The site on this target, a maturase from Bacteroidaceae, poses a mixed chemical problem. One helix lines up broad aromatic rings (Trp65, Tyr66, Trp70, Tyr73, Phe74), and neighbouring strands add Phe16, Tyr19 and Phe21. A binder must cover that greasy surface, yet basic residues such as Lys15, Lys39, Arg62 and Arg68 sit around it and call for negative charge. Too much polarity wastes the rings; too little ignores the charges.

Everything here is computed, not measured: a model predicts the interfaces and scores them, and the binding changes come from those scores.

The target sequence is: MNKEKTHVAYMRDIKFLSYAFGRSNVKCQFYIHVDSVKKMKSKIRELTSRNNGWSYEYRKQRLTWYIRGWLNYFKLAGLKSRIKEWDGWLRDRIRMCIWKSWKRVRTRYRNLKKLIPDGNRVRMAAFCRKKYWRMASHPTVQAALSDERLLRAGYPTFKMYYHPVFKG

The binder is a 65-residue miniprotein with two helices that touch the target. The first incumbent is: HMSLEEQKRRVREHAERFLEQQLREYEEMPELYAAVSREDVIAFVREMEQLPLDYVERRDRRRRQ

Predicted starting complex, target first:
Amino acid sequence: MNKEKTHVAYMRDIKFLSYAFGRSNVKCQFYIHVDSVKKMKSKIRELTSRNNGWSYEYRKQRLTWYIRGWLNYFKLAGLKSRIKEWDGWLRDRIRMCIWKSWKRVRTRYRNLKKLIPDGNRVRMAAFCRKKYWRMASHPTVQAALSDERLLRAGYPTFKMYYHPVFKG
Amino acid sequence: HMSLEEQKRRVREHAERFLEQQLREYEEMPELYAAVSREDVIAFVREMEQLPLDYVERRDRRRRQ
């Protein structure tokens, strides 16, 4: 499957414009190249890897710096339509890390019980043996580690740092 | 029609302006960089710079064939 060849021909000029090429027409929207998005996602996967043994606070600081810098580097590009998708994915990466950090069923039960009033939902989720990424989308984990709770805990979003040069 | 060397120069100029802004912020607002060294900032900008440099070189090679 090689739909990239057709896509590459169209995106080739846009990629160059996205990085440093001057603009002659304000109506033209710069677009970000797919390779730049892939690199960003690869880096965020690294920053949300539980293998590094980072504290929650250290991870938040690394994520905040990276997201701010990446968006500022591409501030000429029109990214508004992508922000919601990227934030959903980022939050699930964060949920995966938190779920993995709880390690044991007892710890998961204890932490979920503080956040979810329904004891049956807590028990079913705590004893679930699905992989960490799959558990990030589990309804009970989503409810416990809600968007609002992650924000209040100090986790960054793309939305909070998206300040494009050309307002839409 | 922009030459390969001019394309590279523009890519590098964008990266250098961005690096200057980031290092200024690093010095003026260190709280935002608590988990980040000065070298991390430099490395980040060099990574972002390298993608378009590689792209314009590859495109130039194809056109010269």

Each round tries one or more mutations on the incumbent, the best design so far.

## Round 1: both helices

What happens when helix 1 takes Ala15→Pro + Gln21→His and helix 2 takes Val41→Ala?

Prediction: the variant is expected to be a much weaker binder, so the incumbent stays. Before the change, Val41 packs against the target's Trp65, while Ala15 and Gln21 only graze Tyr73 and Lys75. Afterwards the model cannot settle on a reliable placement for the binder. A likely contributor is proline, which fits poorly inside a helix, but the three mutations are not separated.

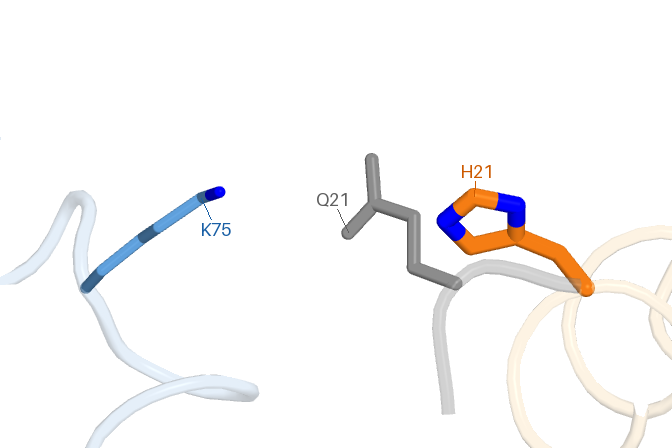
Gln21→His beside the target's Lys75, with the old side chain in gray, the new one in orange and the target in blue. These views use one predicted model apiece and draw its polar contacts as dashes; some don't hold up in repeat predictions, and the text doesn't count them.

## Round 2: positions 18, 35 and 59

How does the incumbent respond to Phe18→Val in helix 1 + Ala35→Ser + Arg59→Lys in loops?

Prediction: this trio is expected to enhance affinity, and it becomes the new incumbent. Val18 keeps the target's Asn72 and Tyr73 but gives up Gly69, and Ser35 keeps only Tyr58 of three former partners. Position 59 matters little to the contacts. The binder also shifts, bringing Leu4 onto Ile14 and Gln7 onto Phe21 and Phe30. Those new apolar contacts may outweigh the losses, though no single mutation can claim the gain.

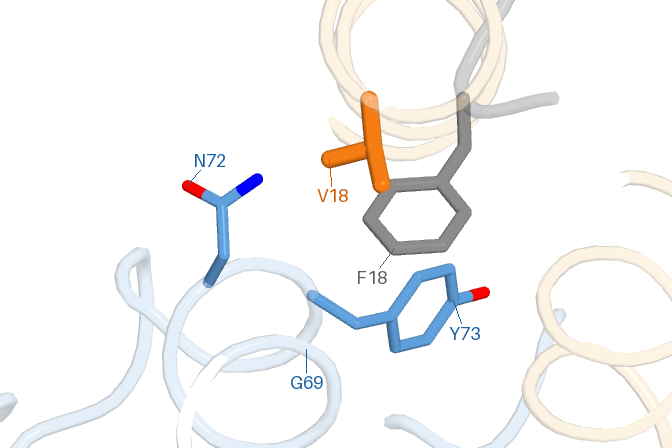
Phe18→Val near the target's Gly69, Asn72 and Tyr73.

## Round 3: position 10

Can a shorter, uncharged side chain serve in helix 1, as in Arg10→Asn?

Prediction: affinity is expected to fall sharply, and the incumbent is kept. Arg10 lies along the target's Phe30, whereas Asn10 finds no steady partner. The pose moves too, and Leu4 and Gln7 lose their contacts with Ile14, Phe21 and Phe30. Asparagine is probably too short to reach Phe30.

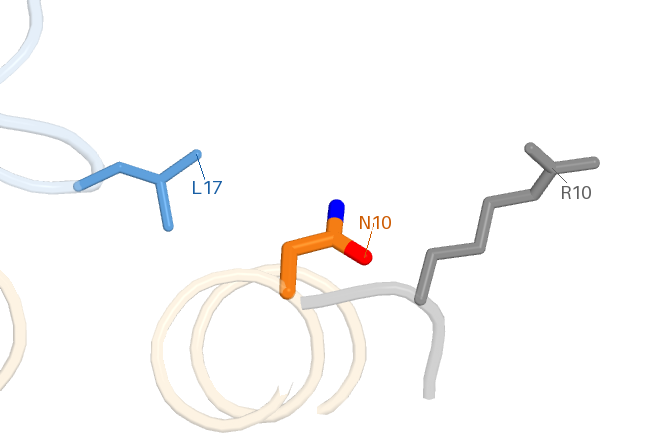
Arg10→Asn, with the target's Leu17 shown nearby.

## Round 4: position 7

What does adding a negative charge in helix 1 do, through Gln7→Glu?

Prediction: a much weaker binder is expected, and the incumbent holds. Gln7 rests on the target's Phe21 and Phe30; Glu7 turns up against Phe16 instead. The shifted pose also loses Leu4 on Ile14, Lys8 on Phe16 and Arg10 on Phe30. The two side chains are similar in size, so the charge is the likelier problem: it is costly to press against aromatic rings.

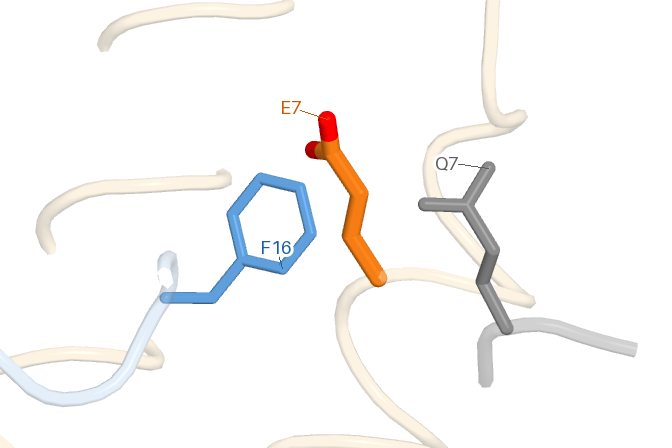
Gln7→Glu, with the target's Phe16 shown.

## Round 5: four positions

What if Val18→Phe + Glu25→Gln in helix 1 join Ala34→Pro in a loop and Ala43→Arg in helix 2?

Prediction: the set is expected to reduce affinity severely, leaving the incumbent in place. Val18 had packed on Asn72 and Tyr73, and Glu25 had formed a salt bridge with the target's Arg68; positions 34 and 43 had no steady contact. The model now finds no trustworthy pose. Neutral glutamine cannot replace that salt bridge, which may contribute, but the cause cannot be pinned on one mutation.

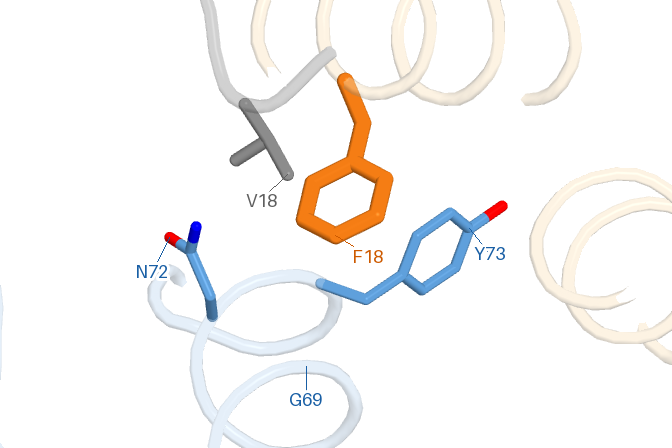
Val18→Phe facing the target's Gly69, Asn72 and Tyr73.

## Round 6: position 18 alone

Does a larger ring with a hydroxyl help in helix 1, as in Val18→Tyr?

Prediction: binding is expected to be essentially unchanged, and the incumbent is retained. Tyr18 still packs on the target's Asn72 and Tyr73, and its side chain adds a hydrogen bond to the backbone of Gly69. Elsewhere, Met2 gains Phe30 while Glu49 loses Leu17 and Ser18. These exchanges may simply cancel out.

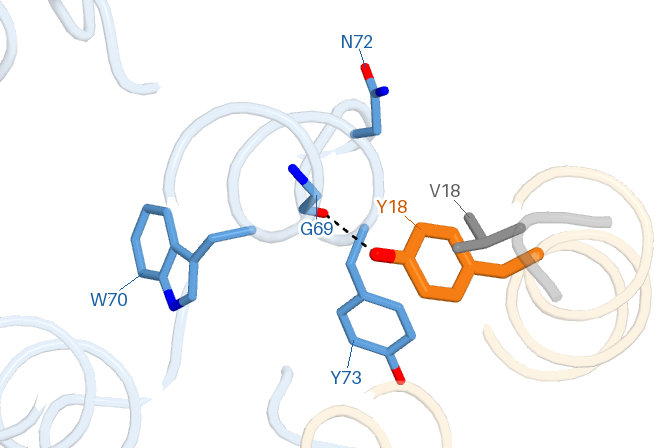
Val18→Tyr near the target's Gly69, Trp70, Asn72 and Tyr73.

## Round 7: one face of helix 1

How does helix 1 fare with His14→Ala + Gln21→Tyr + Glu25→Gln?

Prediction: expect a far weaker binder; the incumbent survives. His14 had hydrogen-bonded to the backbone of the target's Asn72 and Tyr73 and packed on Lys75 and Leu76. Gln21 had bonded to Asn72, and Glu25 had paired with Arg68. No dependable pose remains. Alanine is too small and apolar to stand in for histidine, a plausible part of a loss that all three mutations share.

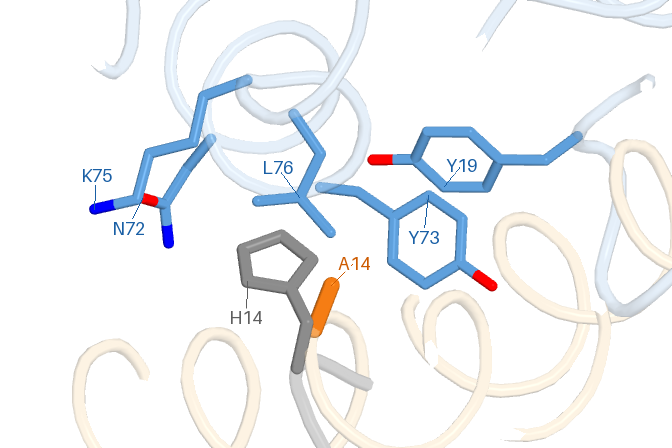
His14→Ala among the target's Tyr19, Asn72, Tyr73, Lys75 and Leu76.

## Round 8: position 50

What changes when the loop after helix 2 receives an aromatic side chain, Gln50→Tyr?

Prediction: the mutation is expected to enhance affinity, and the variant becomes the new incumbent. Gln50 had used its backbone to hydrogen-bond with the target's Ser18 and Lys39; Tyr50 instead lays its side chain on Leu17. Asp40 gains a salt bridge with Arg62, while Glu25 loses the one with Arg68. The large, mostly apolar ring probably suits Leu17 better than glutamine does.

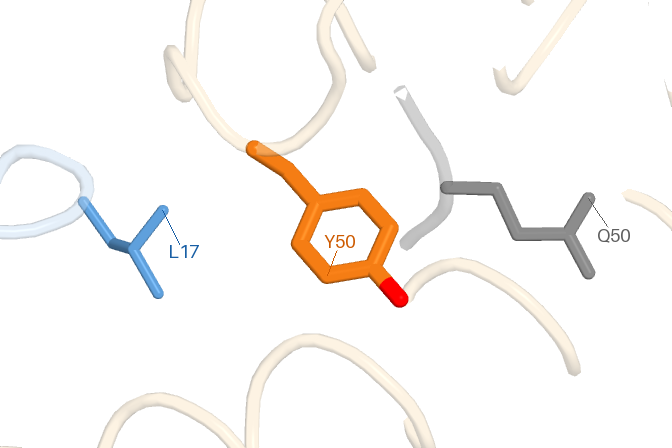
Gln50→Tyr beside the target's Leu17.

## Round 9: His14 and helix 2

Can the design absorb His14→Ala in helix 1 together with Val41→Ile + Ile42→Thr + Met48→Gln in helix 2?

Prediction: it is expected to bind far less well, and the incumbent stays. His14 had bonded to the backbone of Tyr73, Val41 had covered Trp65, and Met48 had packed on Trp70, Tyr73 and Phe74. Ile42 had no steady contact. The model loses confidence in any pose. Polar glutamine probably suits those rings less well than methionine, but the four effects remain tangled.

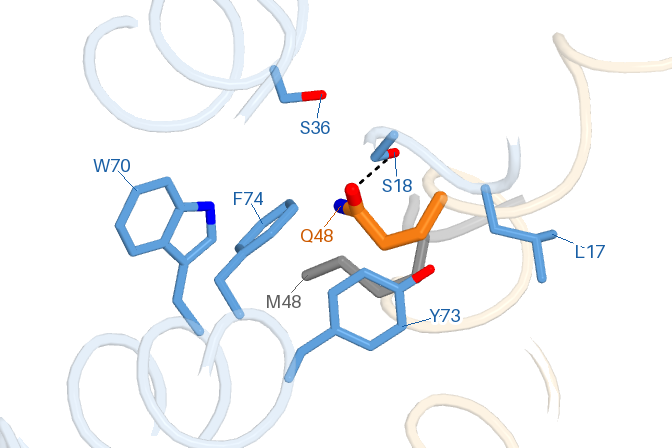
Met48→Gln near the target's Leu17, Ser18, Ser36, Trp70, Tyr73 and Phe74.

## Round 10: charges and a ring

What follows from Arg10→Ser + Glu25→Asn in helix 1 and Asp40→Asn + Phe44→Tyr in helix 2?

Prediction: a large drop in affinity is expected, so the incumbent is unchanged. Arg10 had covered Phe30, Asp40 had paired with Arg62, and Phe44 had packed on Trp65, Tyr66, Gly69 and Trp70. Glu25 had no steady contact in this incumbent. Again no reliable pose emerges. Losing the negative charge opposite Arg62 may hurt, though its share cannot be isolated.

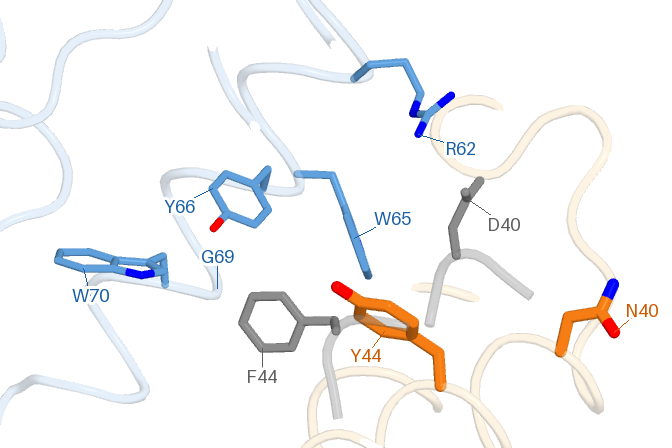
Phe44→Tyr and Asp40→Asn near the target's Arg62, Trp65, Tyr66, Gly69 and Trp70.

## Round 11: position 52

Is a loop residue without steady target contact free to change, as in Pro52→Asp?

Prediction: no; this is expected to be a much weaker binder, and the incumbent remains. The binder takes up a different pose, in which Asp52 packs on and hydrogen-bonds to the target's Tyr73. That new contact looks favorable by itself, so the contacts at this position do not explain the loss.

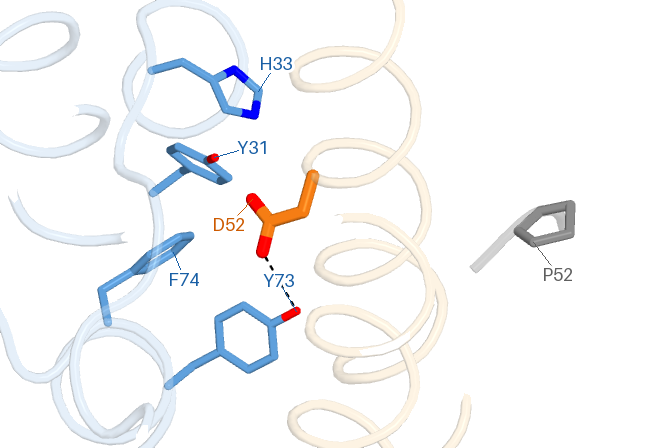
Pro52→Asp, with the target's Tyr31, His33, Tyr73 and Phe74 shown.

## Round 12: position 55

Does Tyr55→His, in a loop, matter?

Prediction: hardly; affinity is expected to stay level, and the incumbent is kept. Neither side chain makes steady contact with the target, which fits the flat result.

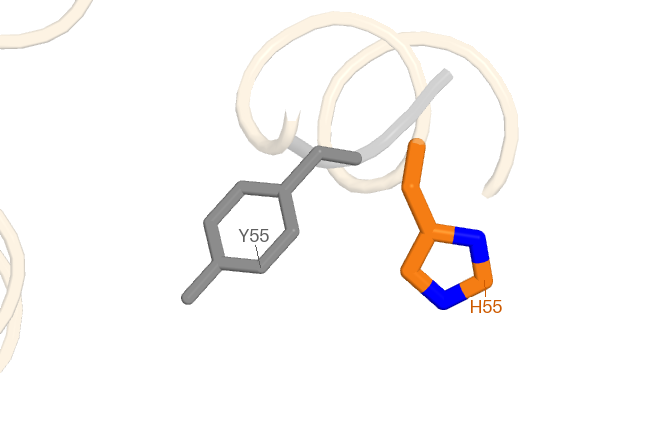
Tyr55→His, where no target residue lies close enough to be drawn.

## Round 13: position 8 and three loop sites

What does Lys8→Leu in helix 1 bring when combined with Met29→Lys + Tyr33→Phe + Tyr55→His in loops?

Prediction: the combination is expected to be a stronger binder, and it becomes the new incumbent. Leu8 covers the same target residues as Lys8, Phe16 and Phe21, and Phe33 stays on Trp65 as Tyr33 did. Positions 29 and 55 still lack steady contact. His14 gains packing on Tyr73, while Val11 loses Phe16 and Met48 loses Trp70. Apolar leucine may suit the two phenylalanines better than charged lysine. Tyr55→His made no difference alone, but the other three are not separated.

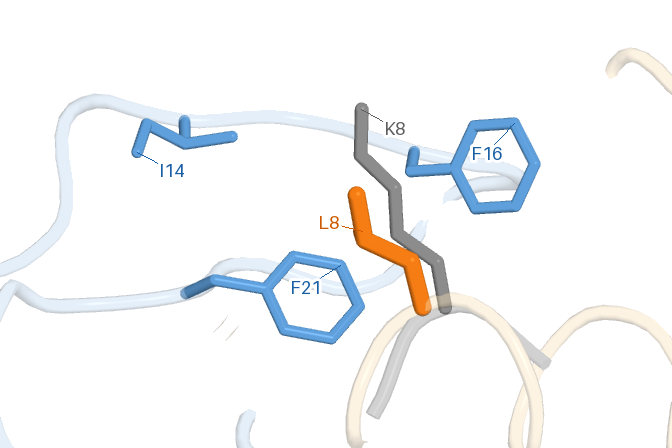
Lys8→Leu near the target's Ile14, Phe16 and Phe21.

## Round 14: charge at three sites

How does the interface take Arg10→Asp in helix 1 + Val36→Lys in a loop + Glu47→Asn in helix 2?

Prediction: affinity is expected to drop steeply, and the incumbent stands. Asp10 scarcely reaches Phe30. Lys36 still packs on Trp65 but brings its positive charge close to the target's Arg62. Asn47 bonds to Lys39 but gives up Glu47's links to Ser18 and Tyr66. Repulsion between Lys36 and Arg62 is one probable cost among several.

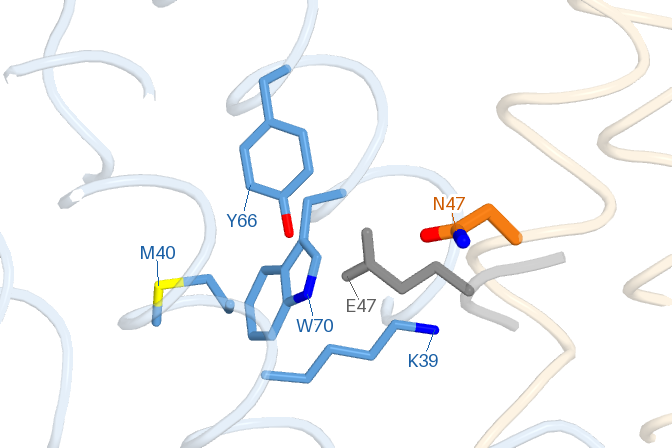
Glu47→Asn near the target's Lys39, Met40, Tyr66 and Trp70.

## Round 15: three modest swaps

Do Val11→Thr in helix 1 + Ala34→His + Glu49→Asp in loops shift the balance?

Prediction: little net change in affinity is expected, and the incumbent is retained. Thr11 still packs on Leu17, Tyr19 and Phe21, trading Phe30 for Phe16. Asp49 keeps the salt bridges with the target's Lys15 and Lys39, while His34 has no steady contact. Similar size at position 11 and the same charge at 49 probably preserve most of the interface.

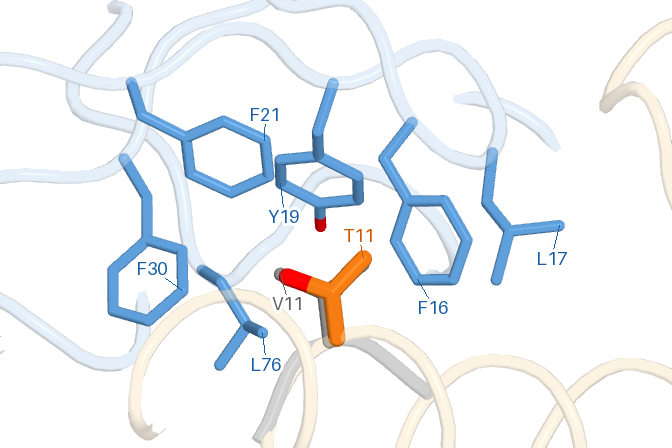
Val11→Thr among the target's Phe16, Leu17, Tyr19, Phe21, Phe30 and Leu76.

## Round 16: the core of helix 2

What happens with Ala34→Gly in a loop + Phe44→Pro + Glu47→Asp in helix 2?

Prediction: a much weaker binder is expected, and the incumbent is not replaced. Pro44 loses Trp65, though it still touches Tyr66, Gly69 and Trp70. Asp47 loses Ser18 and Tyr66 and only brushes Lys39. Gly34 changes little. Glu25 regains its salt bridge with Arg68, evidently without making up the difference. Losing the aromatic ring at 44 is a likely cost, but Glu47→Asp may share it.

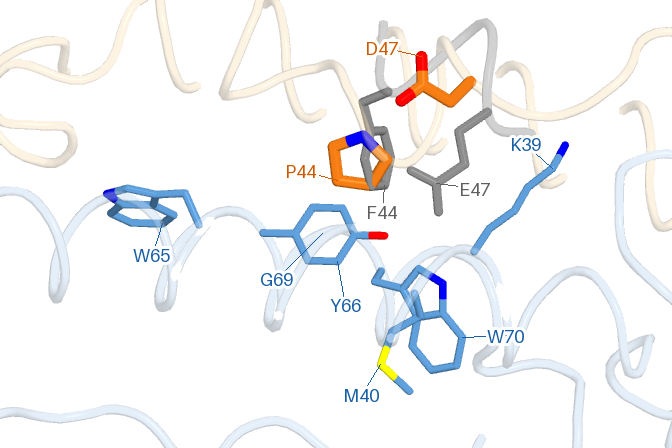
Phe44→Pro and Glu47→Asp near the target's Lys39, Met40, Trp65, Tyr66, Gly69 and Trp70.

## Where the rounds end

The overall best is the incumbent from round 13, which carries the mutations of rounds 2, 8 and 13. It is expected to be a far stronger binder than the starting design. Its sequence is: HMSLEEQLRRVREHAERVLEQQLREYEEKPELFASVSREDVIAFVREMEYLPLDHVERKDRRRRQ

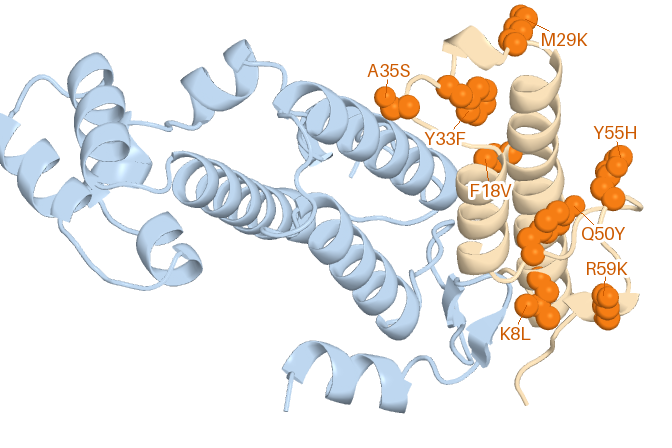
The whole final complex, with the target in pale blue, the binder in pale orange and the side chains that differ from the start as orange spheres.

## What this target wants from a binder

The predictions favor an apolar and aromatic core ringed by well-placed charge. In helix 2, Phe44 covers Trp65, Tyr66, Gly69 and Trp70, with Val41 and Met48 beside it; every replacement tried at these three positions came in a losing group, so their separate weights are unknown. Tyr50 extends the cover onto Leu17, a gain seen on its own.

In helix 1, position 7 favors neutral glutamine over glutamate, and position 10 favors long arginine over asparagine, both tested singly. Leucine at 8 belongs to a winning group. Position 11 appears to accept valine or threonine, and position 18 valine or tyrosine. His14 looks useful, but only grouped mutations tested it.

For charge, the predictions favor acid at 40 facing Arg62 and at 49 facing Lys15 and Lys39, where glutamate and aspartate seem interchangeable. Glu47 also looks worth keeping, on grouped evidence. The Glu25 pairing with Arg68 comes and goes, and the best design lacks it.

Best avoided are a negative charge at 7, short side chains at 10, and aspartate at 52, whose harm remains unexplained. Proline within the helices and positive charge near Arg62 also look risky, though they were tried only in groups. Position 55 appears free to vary.